A binder for this site on a Micrococcaceae nucleotidyltransferase faced a mixed chemical problem: acidic and basic side chains lay among exposed aromatic rings, spread over strands and adjoining loops. Covering such a surface displaces water from charged groups, which then need new partners.

Target sequence: MTEPVEVLADPSGVPVRVQWHSRWYVVLGEPARWFQRRAWWLETSRAERGRQGLVSHKIWRLELRLEAAPAAQSRTVDVVHDVHSGRWRVVRVHE

Starting antibody Fv: VH: EVQLVQSGAEVKKPGASVKVSCKASGYTFTDYAMHWVRQAPGQGLEWIGYILPASGETTYRRKFQGRVTMTADTSTSTVYMELSSLRSEDTAVYYCARRDGPDQALGYWGQGTLVTVSS VL: DVQVTQSPSSLSASVGDRVTITCRSSQSDYDGYENYNLSWYLHKPGKAPQLLIYEVSNRASGVPDRFSGSGSGTDFTLTISSLQPEDFATYYCQQHSLNTRTFGQGTKVEIK

Computed backbone of the complex, before any changes:
Amino acid sequence: MTEPVEVLADPSGVPVRVQWHSRWYVVLGEPARWFQRRAWWLETSRAERGRQGLVSHKIWRLELRLEAAPAAQSRTVDVVHDVHSGRWRVVRVHE
Amino acid sequence: EVQLVQSGAEVKKPGASVKVSCKASGYTFTDYAMHWVRQAPGQGLEWIGYILPASGETTYRRKFQGRVTMTADTSTSTVYMELSSLRSEDTAVYYCARRDGPDQALGYWGQGTLVTVSS
Amino acid sequence: DVQVTQSPSSLSASVGDRVTITCRSSQSDYDGYENYNLSWYLHKPGKAPQLLIYEVSNRASGVPDRFSGSGSGTDFTLTISSLQPEDFATYYCQQHSLNTRTFGQGTKVEIK
Repeated sequence: MTEPVEVLADPSGVPVRVQWHSRWYVVLGEPARWFQRRAWWLETSRAERGRQGLVSHKIWRLELRLEAAPAAQSRTVDVVHDVHSGRWRVVRVHE
Repeated sequence: EVQLVQSGAEVKKPGASVKVSCKASGYTFTDYAMHWVRQAPGQGLEWIGYILPASGETTYRRKFQGRVTMTADTSTSTVYMELSSLRSEDTAVYYCARRDGPDQALGYWGQGTLVTVSS
Repeated sequence: DVQVTQSPSSLSASVGDRVTITCRSSQSDYDGYENYNLSWYLHKPGKAPQLLIYEVSNRASGVPDRFSGSGSGTDFTLTISSLQPEDFATYYCQQHSLNTRTFGQGTKVEIK
């Protein structure tokens, strides 16, 4: 369902480059964060519920263009950053 | 400290063009988009678009496409917005603005540039 | 483009009054996600706009705690708990979706 991905972010935490399927992509435009609420009892520790479980998961919709092929059509993916593990994951690929 | 300093007021005739500058300091210029927002007299705030200084890529609100051009000069940390085919309705104060965090809200603003279009 | 509509367009109030301004978005969610990219700005003639609230309810740095934001879905609210003389201004909500940003038409708060 989800797959790991390497994301390089700017100093404020906004994704700017992504390594996906062993290729580097540039993030086009100024990406936005979206929110998905989830039940804390399914995934989080009991101690973290008050902080993490009340804060919706933040999803970035990224428009990606291959660095090696500037003329290629962009691809759109949704990624999430798990702040506890430090990992980024692709959770959705659009068309 | 983040600062956005804009060029001075302009008076233009209908049909002319205007080019407003916004010089940025206090941060890495190429890390952030620069947005432009205007307010005509008696009207609300109106978002025009943004430029990404690192790549030069732009996004414009549809009503301005074909009349607005944004450029960036990374050597001077300056963004320019040029609006062509000016009409009296383009009389407004023009602001450059930058987000302050990943939340995408516009927390840093230039002082504004009055552009007056009169016959 | 997302569209946002503020209510009321203007209001008259006295110092010390509680003021409530609403913002209704044309977009309740985005592709199954909640759009909480909603912010509030204060604007006075001759000055740059000032960010008050971001992500629905977070006060920007230096903003007094008399300003609060709330809401969900399509309905969002800015509240000024006790109006001060410096609060007579025009207030704008702003929401963004994808690459675009849309301001509401504004709410002018005038002295009664």

All structures and outcomes here were computed, and none was tested by experiment. H: and L: mark the antibody's heavy and light chains, each numbered sequentially, and residues without a prefix belong to the target.

In the starting model, H:H35, H:Y50, H:R99 and L:R101 converged on target loop residue E30. CDR-H3 reached from the loop around D10 to R33 and W60, while CDR-L1 lay along W34 and F35 and extended to R61 and R92.

Step 1 paired H:E57F with L:D31Q, and predicted binding stayed about the same. In CDR-H2, phenylalanine exchanged a salt bridge with R65 for packing against L28 and G29. In CDR-L1, glutamine only grazed R61 and R92, where aspartate had formed salt bridges. New packing, including L:Q27 against W34, may have offset the lost charge pairs. The starting design remained the parent sequence.

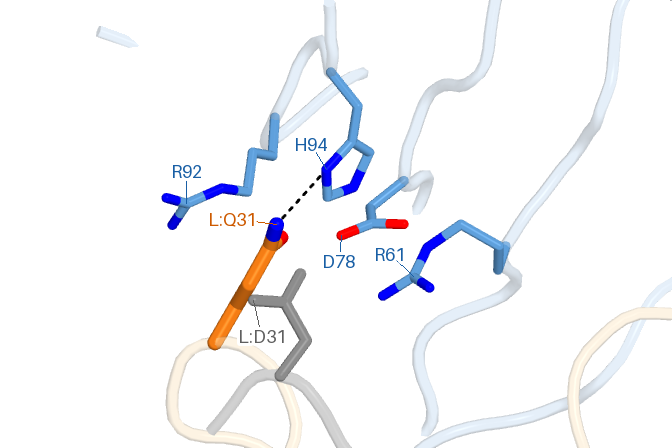
L:D31Q beside R61, D78, R92 and H94, with the old side chain gray, the new one orange and target residues blue. In every panel, a dashed line is a polar contact in that particular model; a bond that most other predictions lack is treated as absent in the text.

Step 2, H:E57W with L:Y33R, left predicted binding essentially unchanged and was not kept. Tryptophan likewise left R65 for L28 and G29. L:Y33 had rested against W34, Q36 and I59 and hydrogen-bonded to D78, whereas arginine merely brushed Q36, and neighboring links to R61 and F35 disappeared. The contacts did not explain why these losses cost so little.

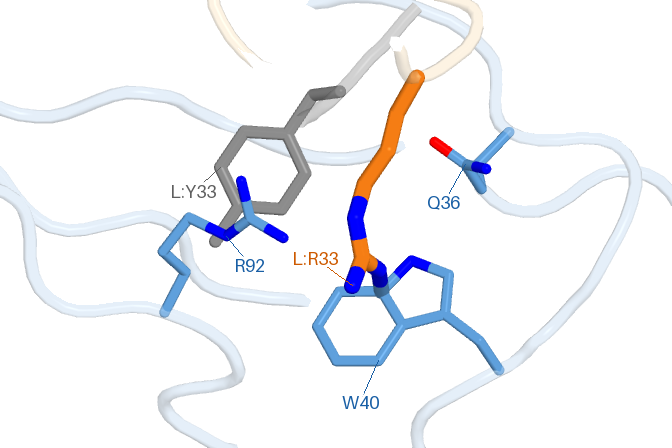
L:Y33R with Q36, W40 and R92, the old binder overlaid on the new pose.

In step 3, the CDR-H3 mutations H:R99P and H:P102G made predicted binding far weaker. H:R99 had formed salt bridges with D10 and E30, hydrogen-bonded to S12 and leaned on V14, while H:P102 had lain against R33 and W60. The variant could not be placed reliably. Lost charge pairing and an altered loop backbone were both plausible causes.

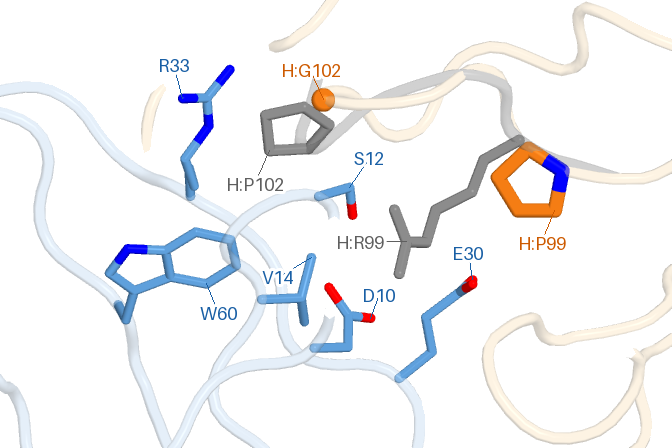
H:R99P and H:P102G overlaid on the parent pose, with D10, S12, V14, E30, R33 and W60.

Step 4 introduced L:D31L and L:R101D, and predicted binding was much weaker, with no dependable pose. Leucine removed the charge facing R61 and R92, and aspartate put an acid where CDR-L3 had paired with E30. Because step 1 had tolerated a neutral residue in place of L:D31, repulsion from E30 seemed the likelier cause.

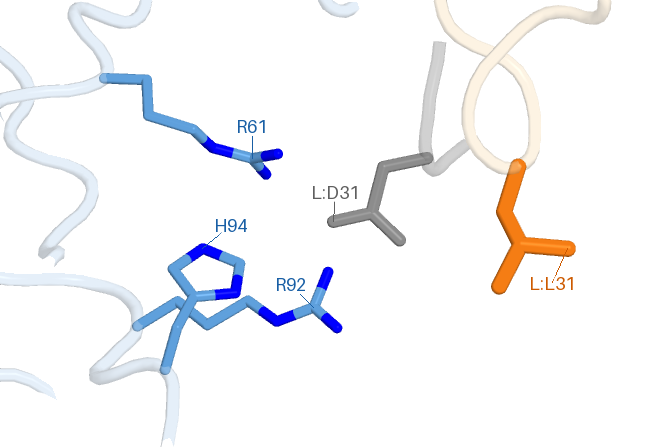
L:D31L overlaid on the parent pose near R61, R92 and H94.

With H:Q104Y and L:Y36F in step 5, predicted binding held roughly level. Tyrosine retained glutamine's contact with E30 and its hydrogen bond to the P31 backbone, and also reached V14 and W60. L:F36 still lay against F35 without the hydroxyl. The extra packing brought no evident benefit, and the parent sequence stood.

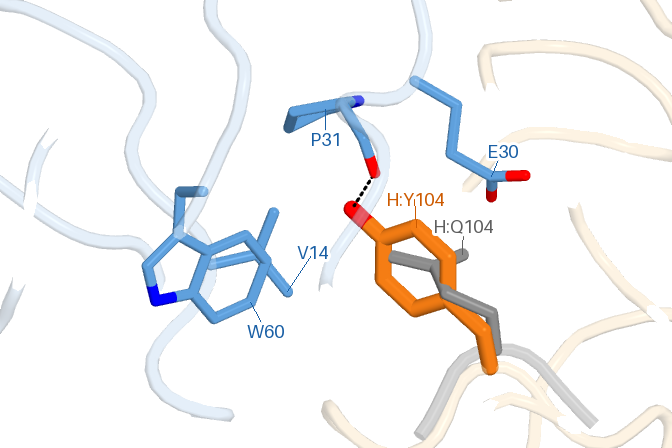
H:Q104Y among V14, E30, P31 and W60.

Step 6, H:G101Y with H:P102Y, gave weaker predicted binding. Glycine had only skimmed S12, and proline had fitted against R33 and W60. No trustworthy pose emerged, but adjacent tyrosines may have crowded this part of CDR-H3 or changed its turn.

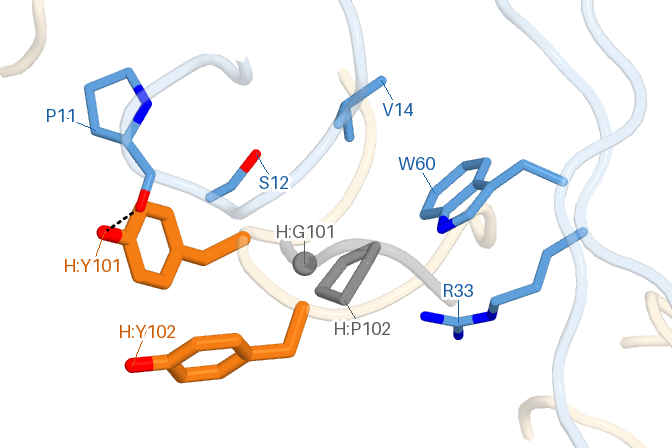
H:G101Y and H:P102Y with P11, S12, V14, R33 and W60.

Step 7 combined H:Q104M with L:Y30D, and predicted binding became stronger. Methionine gave up the hydrogen bond to P31 and settled against V14, E30 and P31, a partly nonpolar patch suited to its flexible side chain. L:Y30 had contacted W34 and hydrogen-bonded to R61; aspartate instead formed salt bridges with R61 and R92, while L:D31 released R61 and lay against R92. Either mutation could have supplied the gain, and both entered the parent sequence.

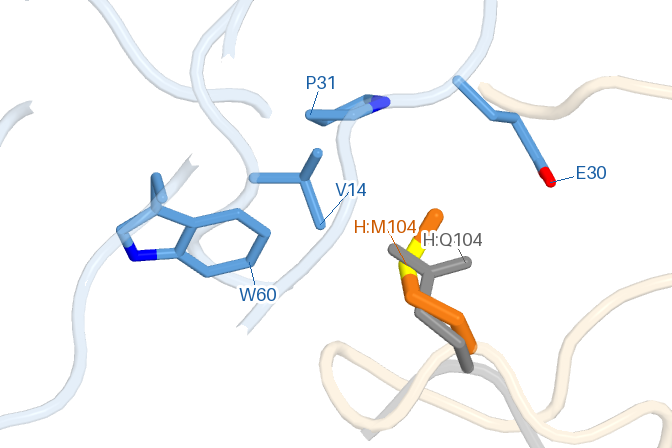
H:Q104M beside V14, E30, P31 and W60.

After H:D31S and H:R99N in step 8, predicted binding was far weaker and the pose uncertain. H:D31 in CDR-H1 had touched P11, while H:R99 in this parent had engaged D10, S12 and V14. Short, neutral asparagine probably could not replace arginine's reach or charge.

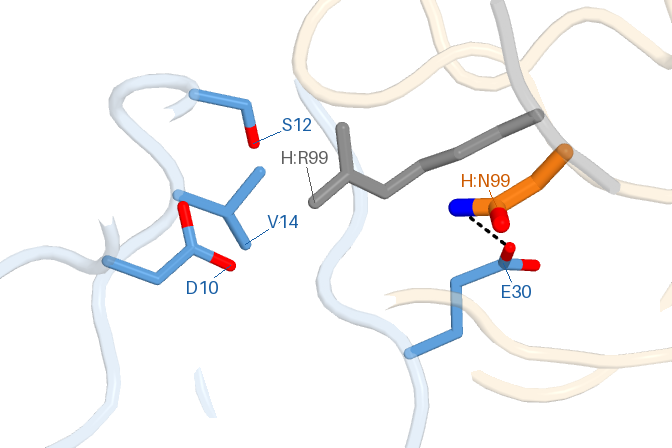
H:R99N with D10, S12, V14 and E30.

Step 9 brought H:D100R and L:Y36N, which yielded stronger predicted binding and were carried forward. The contacts offered no clear reason. Neither H:D100 nor its replacement touched the target consistently, and asparagine traded tyrosine's packing on F35 for glancing contact with R33, W34 and F35. An effect on loop shape or overall charge was possible.

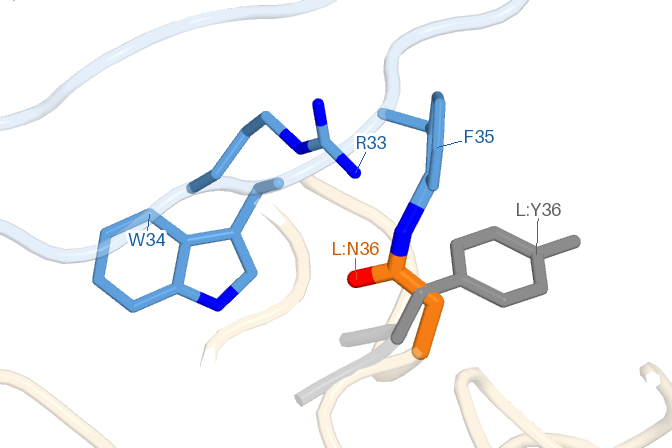
L:Y36N alongside R33, W34 and F35.

For H:R99D with L:Y33W in step 10, predicted binding was much weaker than for the new parent sequence. No reliable complex was obtained, but an aspartate would be expected to repel D10 and E30, the arginine's former partners. Tryptophan also removed the hydroxyl available to D78 and added bulk near W34 and I59.

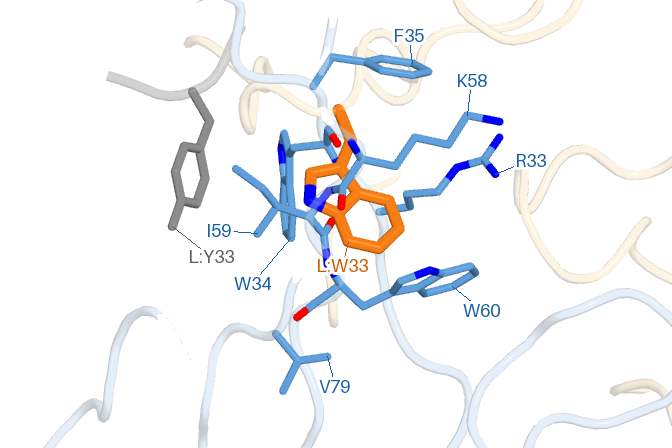
L:Y33W overlaid on the parent pose, with target residues including W34, F35, I59 and W60.

Step 11 tried L:G32L and L:L98N, leaving predicted binding far weaker and the placement unresolved. L:G32 had scarcely met Q36, whereas L:L98 in CDR-L3 had nestled against P31 and R61. Polar asparagine may have spoiled that packing, or leucine may have strained CDR-L1 where glycine had been.

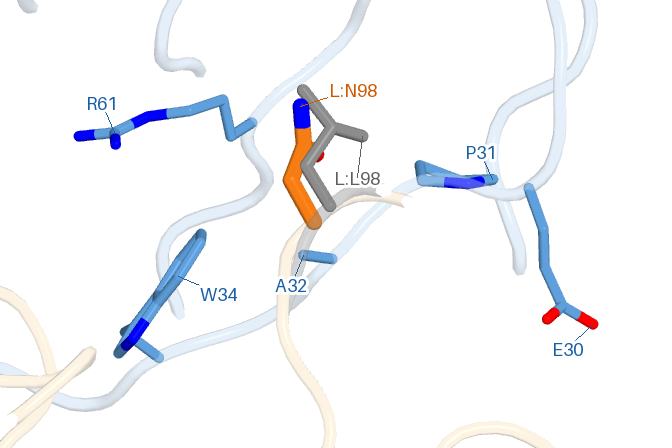
L:L98N overlaid on the parent pose, with E30, P31, A32, W34 and R61.

In step 12, L:G32N and L:E34Q made little difference to predicted binding and were not retained. Asparagine grazed Q36 as glycine had, and glutamine, like glutamate, made only light contact around W34 and F35. Both positions appeared peripheral in this parent, and glycine was evidently not essential.

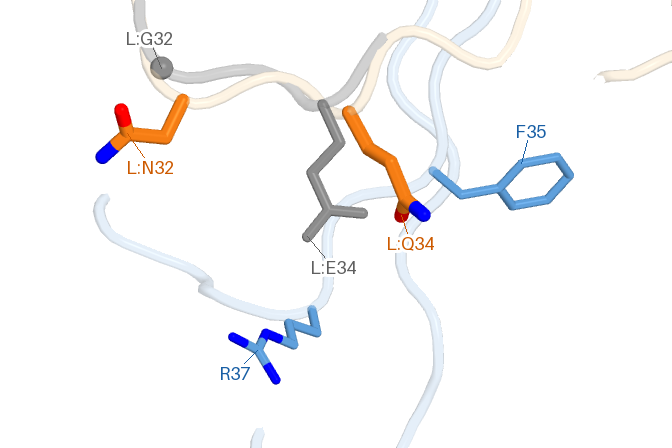
L:G32N and L:E34Q near F35 and R37.

Step 13 joined H:R99N to L:N37D, and predicted binding was far weaker, without a credible pose. The arginine's links to D10, S12 and E30 were again at stake. L:N37 had hydrogen-bonded to the R33 backbone, and aspartate, lacking an amide donor, may have compounded the damage.

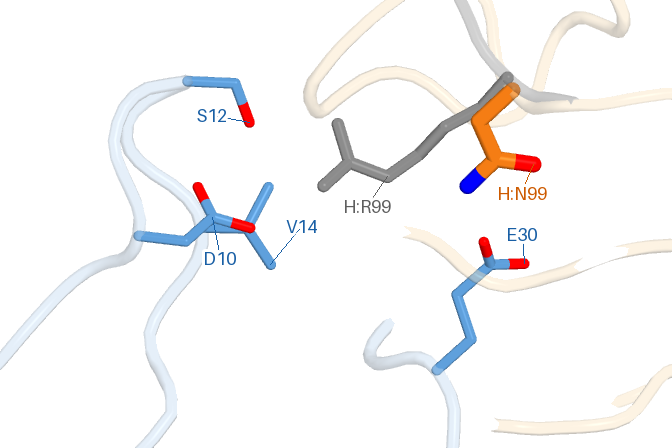
H:R99N overlaid on the parent pose beside D10, S12, V14 and E30.

H:E57S and L:N99G, in step 14, produced about the same predicted binding. Serine lost the salt bridge to R65 and found no stable partner. L:N99 had only brushed E63, whereas glycine made a backbone-to-backbone hydrogen bond with E30. The changes may have cancelled or each mattered little, and neither was adopted.

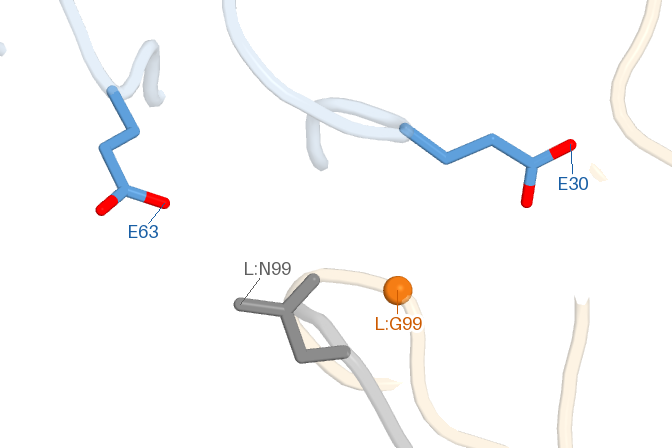
L:N99G with E30 and E63.

Step 15 combined H:R99A and L:R101S, making predicted binding much weaker. Both arginines had formed salt bridges with E30, and H:R99 had also paired with D10. The variant had no reliable placement, plausibly because small neutral side chains left these acids without countercharges.

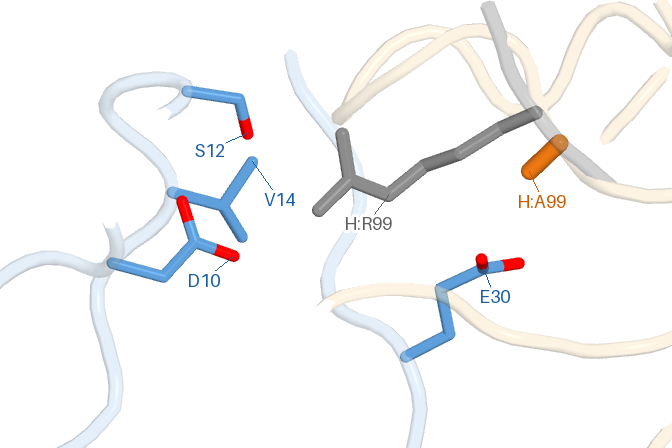
H:R99A overlaid on the parent pose near D10, S12, V14 and E30.

The best design came from step 9 and carried H:D100R, H:Q104M, L:Y30D and L:Y36N. Its predicted binding was far stronger than that of the start, although its modelled interface was only moderately certain.

Final sequence: VH: EVQLVQSGAEVKKPGASVKVSCKASGYTFTDYAMHWVRQAPGQGLEWIGYILPASGETTYRRKFQGRVTMTADTSTSTVYMELSSLRSEDTAVYYCARRRGPDMALGYWGQGTLVTVSS VL: DVQVTQSPSSLSASVGDRVTITCRSSQSDDDGYENNNLSWYLHKPGKAPQLLIYEVSNRASGVPDRFSGSGSGTDFTLTISSLQPEDFATYYCQQHSLNTRTFGQGTKVEIK

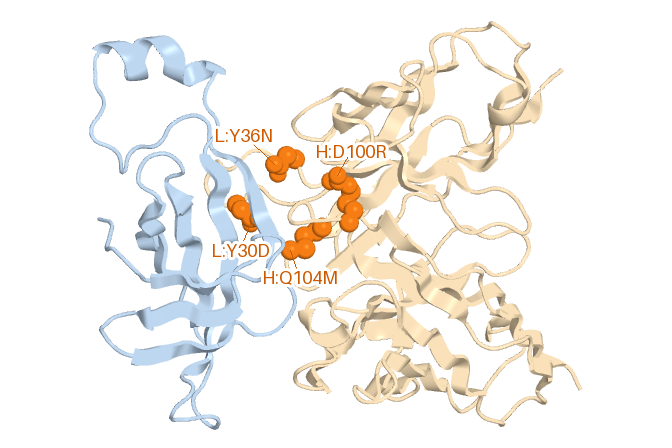
The whole final complex, with the target pale blue, the binder pale orange and side chains that differ from the start as orange spheres.

The predictions favored a binder that matched charge locally. The acidic loops called for long, basic side chains, with H:R99 spanning D10 and E30 and L:R101 meeting E30, supported by hydrogen bonds from H:H35 and H:Y50. The target's arginines were met by acids: in the final model, L:D30 paired with R61, L:D31 with R92 and L:E55 with R33. Nonpolar packing came from H:M104 against V14, P31 and W60, from compact H:P102 and from L:L98. H:R100 and L:N36 were favored as a pair, for reasons the contacts left open.

There was more latitude at H:E57, L:E34 and L:N99, and even the well-packed L:Y33 was once replaced without a net cost. The clearest thing to avoid was replacing H:R99 or L:R101, since every variant that did so had far weaker predicted binding. Paired tyrosines at H:G101 and H:P102, and L:G32L together with L:L98N, were also disfavored. Because mutations always came in pairs, each preference at a single position remained an inference, with arginine at H:R99 the best supported.